A tryptophan on a β-strand marks this site on a DUF4440 domain-containing protein from Pseudomonas, the target of a 65-residue minibinder. All structures and outcomes here are computed predictions, and none has been measured.

Target sequence: MTNTASLTSESSKIFQVLSAYHAAMVEADTIELEHLLEVDYSLVHITGYLQPKQEWLDLVVSGNFNYHRIELDQNSLEISVAGINATVKGRGIFDATINGMNAPWKLKFSLQLRKHGDHWKLAKAHYATFG

Starting binder: LKNFKFKTARQREVYERMLARLDDMIEEYLEDNGIDPDSPDAEARVREYLEQLDAHLEAEFASLN

Computed backbone of the complex, before any changes:
């Protein structure tokens, strides 16, 4: 019970970070994204391109990566916690305009998070496609 | 995959790195989606996957210097 309640509590915190991360992407709120992301955060696109944090944030604030809506498949979410490390896997429809190309991008993601004191931050994102 | 006309060495590098992993990426896609690689529709499903990769490459290349 105590371990299960603790895991549920950490999972709840991690789900809140995931939600805030996606909301900030849709809002292009790069100030909030800076709070949610580790200094050396990066993401790997479905093509294998490893994009540095600042390059991605610049594209978000400029509107070149414009996320209109992110609809997650709630049944696909898997949260795993191991000490100060965690992983969130899931899939969803990322309705976005990426450098002028608008599509309902079908993405599955694997997010690595690390705990800093009481808070979880995103350390790395890996994206693939599904369907 | 399409033949892309690269504007920068970075675009070529990203494309070549993807090609080097392409077989692994296809295998992962089939496994992740429960598609038997020996099934009659596996070829069509791989073609659909490659079309998705093409779209992502086109979108992402616009941001590479």
């Amino acid at each position: 019970m105590t371990n299960t309640a603790s895991l549920t509590s950490e999972s709840s915190k991690i789900f809140q970070v995931l939600s805030a991360y996606h909301a900030a992407m849709v809002e292009a709120d790069t100030i909030e994204l800076e709070h949610l992301l580790e200094v050396d955060y990066s993401l790997v696109h479905i093509t294998g391109y490893l994009q540095p944090k600042q390059e991605w944030l610049d594209l978000v604030v400029s509107g070149n990566f414009n996320y209109h809506r992110i609809e997650l498949d709630q049944n696909s979410l898997e949260i795993s916690v191991a000490g100060i490390n965690a992983t969130v896997k899931g899939r969803g429809i990322f309705d976005a305009t990426i450098n002028g190309m608008n599509a309902p991008w079908k993405l599955k993601f694997s997010l690595q998070l690390r705990k800093h004191g009481d808070h979880w931050k995103l350390a790395k994102a890996h994206y693939a496609t599904f369907g | 995959l399409k033949n892309f006309k690269f504007k920068t060495a970075r675009q070529r590098e990203v494309y070549e790195r993807m090609l080097a992993r392409l077989d692994d990426m296809i295998e992962e896609y089939l496994e992740d989606n429960g598609i038997d690689p020996d099934s009659p529709d596996a070829e069509a499903r791989v073609r659909e996957y490659l079309e998705q990769l093409d779209a992502h490459l086109e979108a992402e290349f616009a941001s590479l210097n």

The binder's second helix lays Ala55 and His56 against that tryptophan, Trp105, and Leu53 and Leu57 against the target's Ile46–Thr47 loop. Its first helix reaches target Thr47, Tyr49 and Lys108. Each design is made from, and compared with, the best so far, called the parent.

R10K, in the first helix, ranks better than the start. Arg10 hydrogen-bonds to target Tyr49, whereas Lys10 rests against it, and binder Ser63 gains a hydrogen bond to target Asn99. Together these may outweigh the packing that binder Glu60 loses at target Thr47. This design becomes the parent.

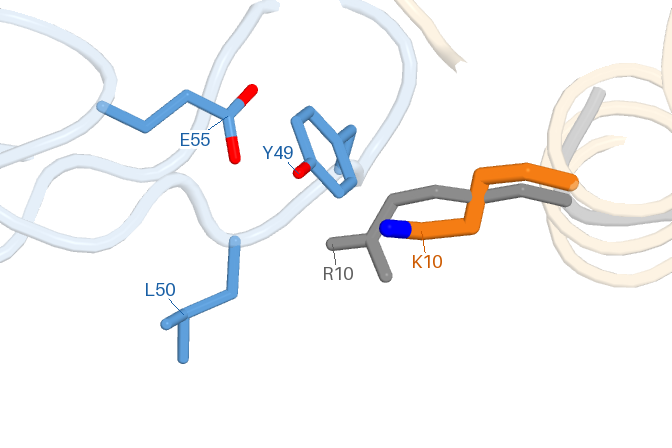
R10K near target Tyr49 and Glu55, with the old side chain gray, the new one orange and target residues blue. The close-ups each come from a single predicted structure, whose polar contacts are dashed; the text follows the consensus of the predictions, so the two can differ.

With H56G/E60L, in the second helix, computed binding goes up. Gly56 only grazes target Ile46 and Trp105, where histidine was seated, and binder Leu53 loses target Thr47. Position 60 trades contact with target His45 for Tyr49. Leucine may suit this aromatic patch better than a carboxylate that must shed water, though neither mutation is tested alone. Both are carried forward.

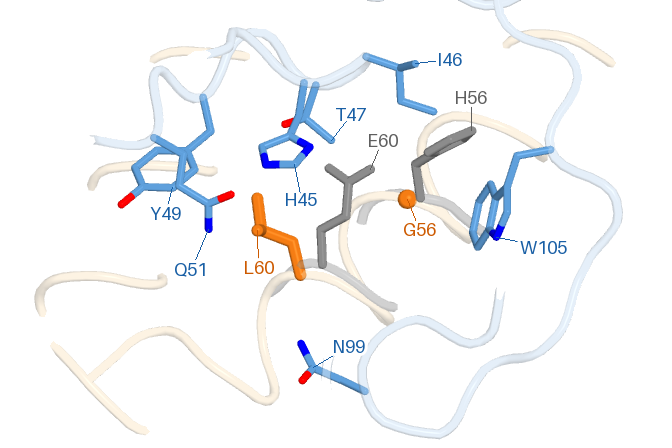
H56G/E60L among target His45, Ile46, Thr47, Tyr49 and Trp105.

K10M/Q52S/L60H ranks far worse, and the binder can no longer be placed reliably. In the parent, Lys10 and Leu60 meet target Tyr49, while Gln52 meets target Thr129. A more polar residue at 60 or a shorter one at 52 could weaken that fit, but the cause is unresolved.

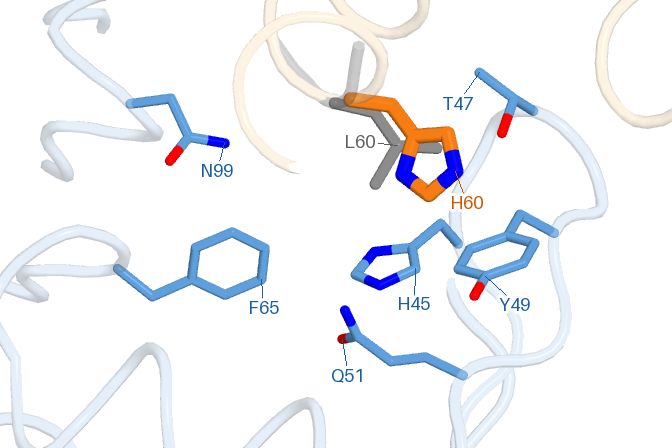
L60H beside target His45, Thr47, Tyr49 and Phe65.

A62P, late in the second helix, is predicted to be damaging. Proline keeps alanine's contact with target Asn99, and binder Leu60 adds a backbone hydrogen bond there. However, binder Ser63 loses target Leu59 and Asn99, and binder Leu64 leaves target Tyr49. Proline lacks an amide hydrogen and probably distorts the helix end.

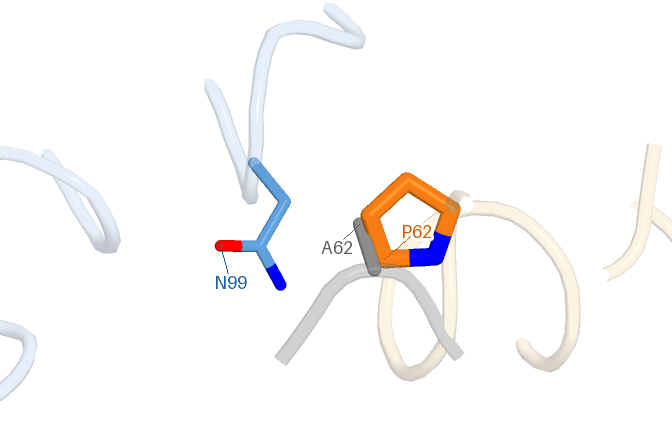
A62P next to target Asn99.

G56W/A59Q is expected to reduce affinity sharply, and gives no dependable complex. The parent's Ala59 nestles among target Ile98, Met101 and Trp105, its backbone hydrogen-bonded to Asn99, with Gly56 one helical turn away. Enlarging both plausibly leaves the helix too little room to approach.

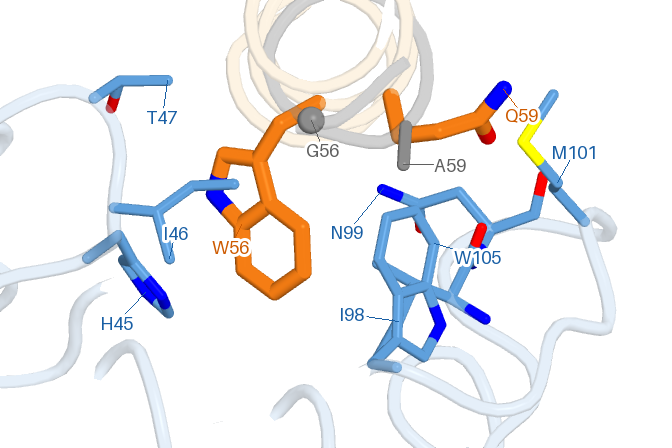
G56W/A59Q with target Ile46, Ile98, Met101 and Trp105.

Computed binding goes far down with L53V/A62L. The parent's Leu53 touches target Ile46 and its Ala62 touches target Asn99, but the new contacts are too uncertain to read. Valine is shorter and less suited to a helix than leucine, which may matter, as may the added bulk at 62.

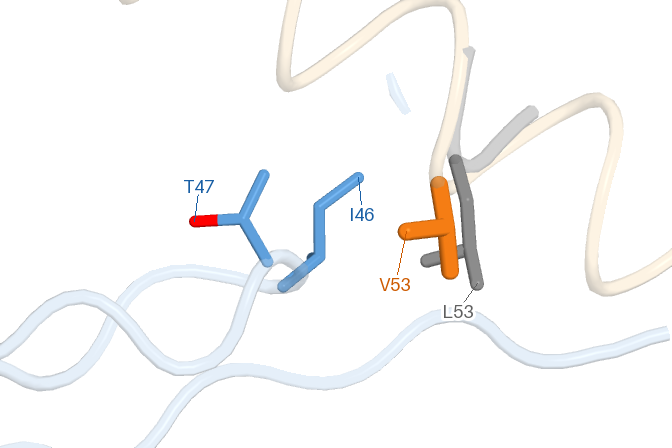
L53V beside target Ile46 and Thr47.

Q52S/L53H/S63G is predicted to be severely damaging, leaving the binder without a clear placement. The mutations replace side chains that meet target Thr129, Ile46, and Leu59 with Asn99, respectively. Polar histidine may be a poor partner for isoleucine, and glycine cannot supply serine's hydroxyl, but their effects cannot be separated.

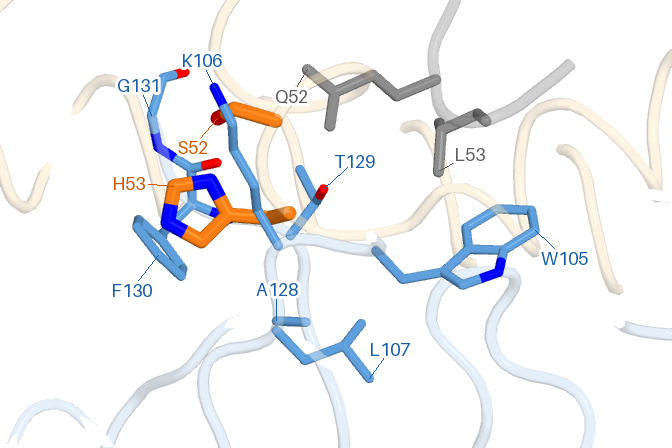
Q52S and L53H overlaid on the parent's pose, with target Trp105, Thr129 and Phe130.

S63D alone ranks far worse. Aspartate retains serine's contact with target Leu59, but loses the hydrogen bond to Asn99 and brings a negative charge close to target Glu55. Repulsion, compounded by the missing bond, is the likely explanation.

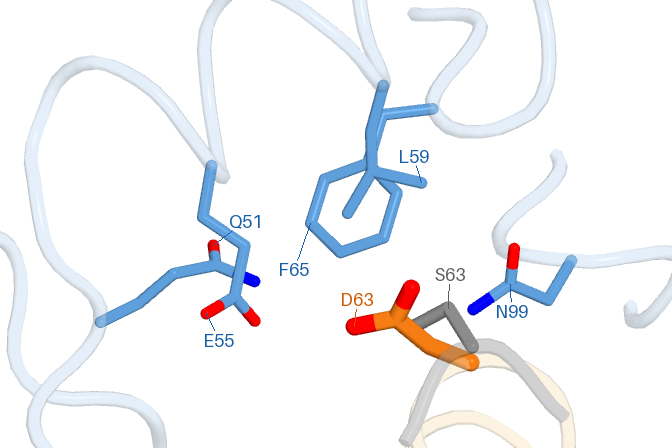
S63D near target Glu55, Leu59 and Asn99.

R21K/Y49L is predicted to be tolerated, ranking about level with the parent. Lys21 brushes target Gly48, where arginine had no lasting contact, and Leu49 keeps little of the binder tyrosine's contact with target Thr129. Binder Glu28 gains a salt bridge to target Lys108 and binder Tyr29 meets Phe130, while hydrogen bonds to target Gly131 disappear. Gains and losses appear to cancel, and the parent stays.

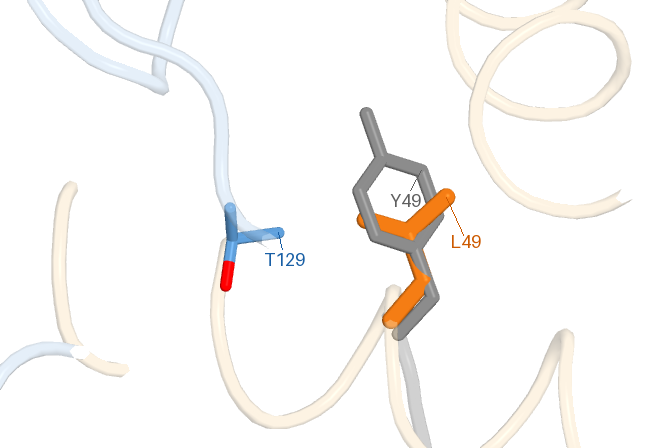
Binder mutation Y49L beside target Thr129.

For M18K/D32Y, in the first helix, computed binding drops steeply and no trustworthy arrangement emerges. In the parent, Met18 lies against target Thr47 and Asp32 forms a salt bridge with target Lys108. Adding charge at the first contact or removing it from the second could each be costly.

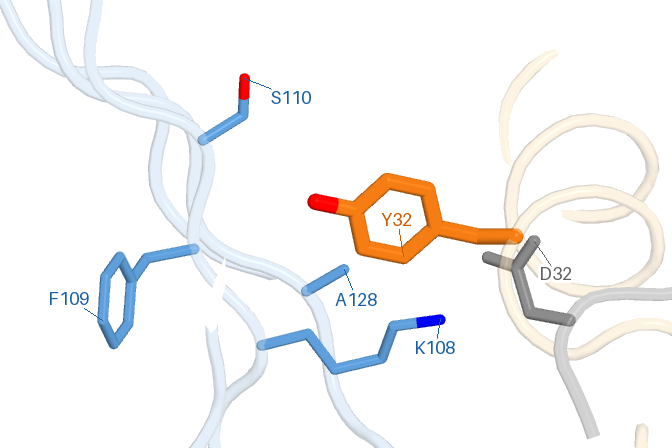
D32Y with target Lys108, Phe109 and Ser110.

L53V/A59T/S63N is expected to reduce affinity greatly, and its interface is unresolved. The β-branched valine and threonine may fit poorly where leucine met target Ile46 and alanine sat among Ile98, Met101 and Trp105. Asparagine might also fail to reproduce serine's hydrogen bond to target Asn99.

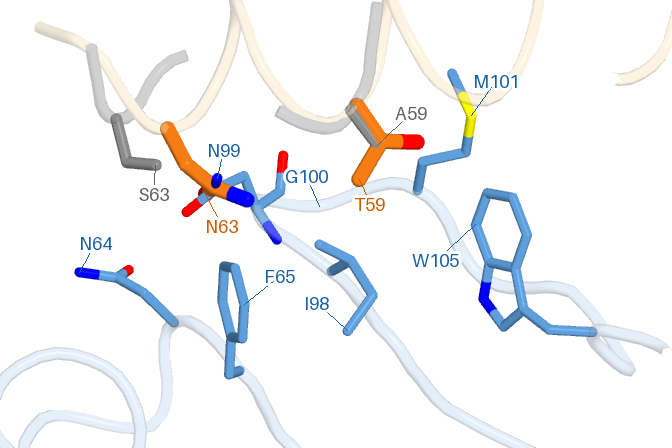
A59T and S63N overlaid on the parent's pose, with target Ile98, Asn99, Met101 and Trp105.

Q52L ranks worse. Leucine still leans on target Thr129, as glutamine did, but binder Ala59 loses contact with target Trp105. The helix may shift a little, and a polar amide may be the better neighbor for threonine's hydroxyl.

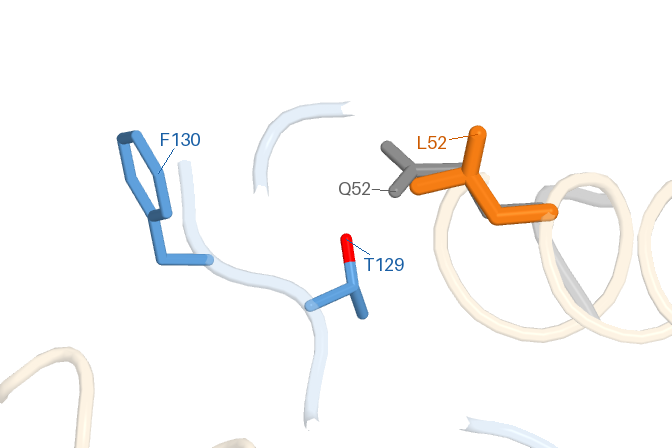
Q52L next to target Thr129 and Phe130.

M25F, in the first helix, leaves computed binding essentially unchanged. Methionine only skims target Ile46 and Thr47, while phenylalanine settles against Thr47. The ring evidently fits, but the closer contact brings no clear benefit by itself, so the parent is retained.

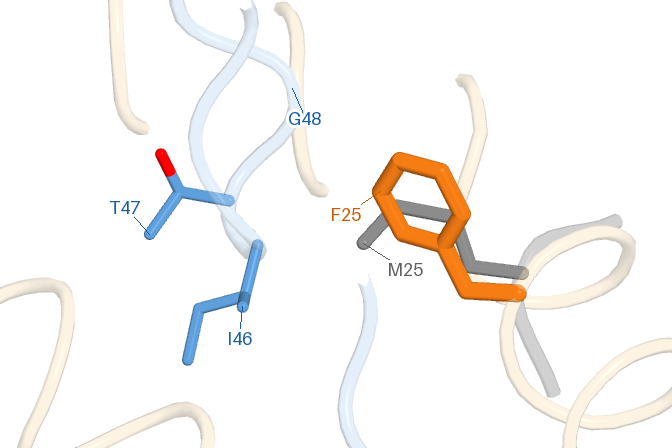
M25F beside target Ile46, Thr47 and Gly48.

R17Q/M25F/Y49L is predicted to be advantageous. Position 17 has no persistent target contact before or after, Phe25 again meets target Thr47, and Leu49 loosens contact with target Thr129. Binder Tyr29 now lies against target Phe130 and Gly131, while it, Asn33 and Arg45 give up hydrogen bonds to the Gly131 backbone. M25F alone and Y49L with R21K are neutral, so the gain may come from R17Q or from the combination; the contacts do not settle it. All three mutations enter the parent.

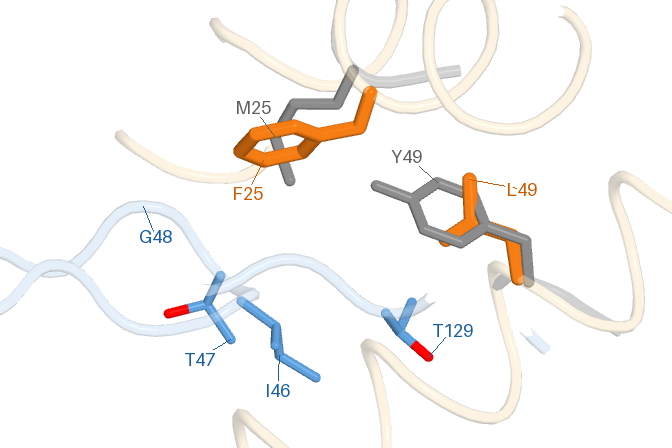
M25F and Y49L with target Ile46, Thr47, Gly48 and Thr129.

A20E/R21K ranks far worse, with no reliable binding geometry. Neither first-helix position holds a steady target contact in the parent, so contacts do not explain the result. Lys21 appears in an earlier, tolerated design, which casts some suspicion on Glu20, although the background differs.

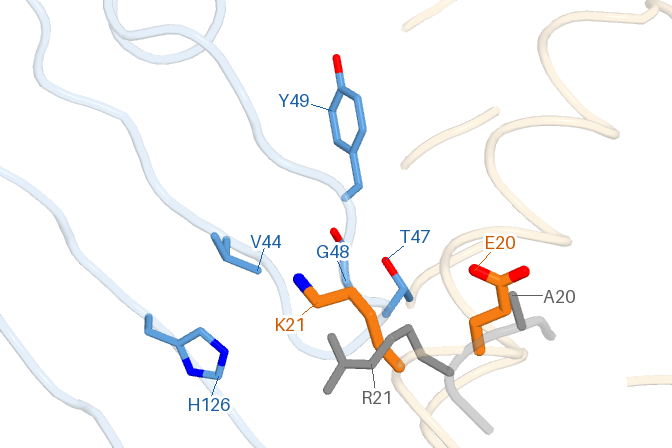
A20E/R21K overlaid on the parent's pose, near target Thr47, Gly48 and Tyr49.

With A55I/L57F/A62P, computed binding goes down. Ile55 adds target Met101 to alanine's Trp105 contact, and binder Lys10 gains polar bonds to target Tyr49 and Glu55. Against that, Phe57 hardly reaches target Thr47, where leucine fitted, and binder Ser63 and Leu64 lose the same partners as with A62P alone. The repetition suggests that proline contributes, and the design is set aside.

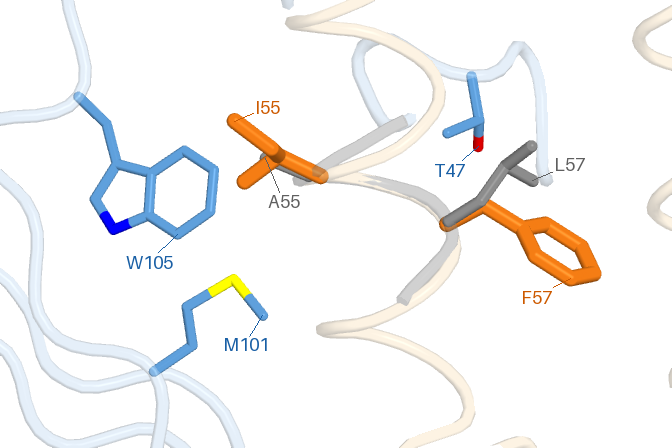
A55I and L57F with target Thr47, Met101 and Trp105.

The best design overall is R10K/R17Q/M25F/Y49L/H56G/E60L, which ranks far better than the start and has a confidently predicted interface.

Final binder: LKNFKFKTAKQREVYEQMLARLDDFIEEYLEDNGIDPDSPDAEARVRELLEQLDAGLEALFASLN

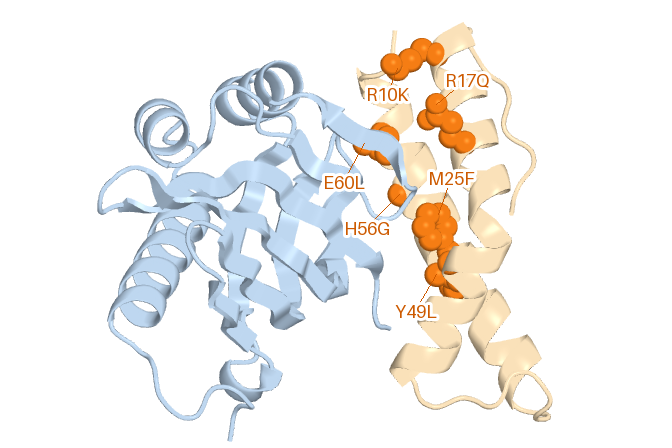
The whole final complex, with the target pale blue, the binder pale orange and side chains that differ from the start as orange spheres.

The predictions favor a binder that covers the target's His45–Tyr49 stretch with largely nonpolar side chains. Binder Leu53 meets target Ile46; Met18, Phe25, Leu57 and Leu60 surround target Thr47; and Lys10, Val14, Leu60 and Leu64 gather around target Tyr49. Near target Ile98, Met101 and Trp105, small residues appear preferable, with alanine at binder positions 55 and 59 and glycine at 56, though that evidence comes from combined mutations.

Around this core, the favored design keeps matching polar groups: acidic Glu28 and Asp32 for target Lys108, Gln52 for target Thr129, and a small, neutral Ser63 for target Asn99. Binder Tyr29 supplies a ring to cover the target's C-terminal residues. Single mutations argue against aspartate at binder position 63, proline at 62 and leucine at 52. With less certainty, the predictions also disfavor bulk at 56 and 59, valine or histidine at 53, and the paired charge-altering mutations M18K/D32Y and A20E/R21K.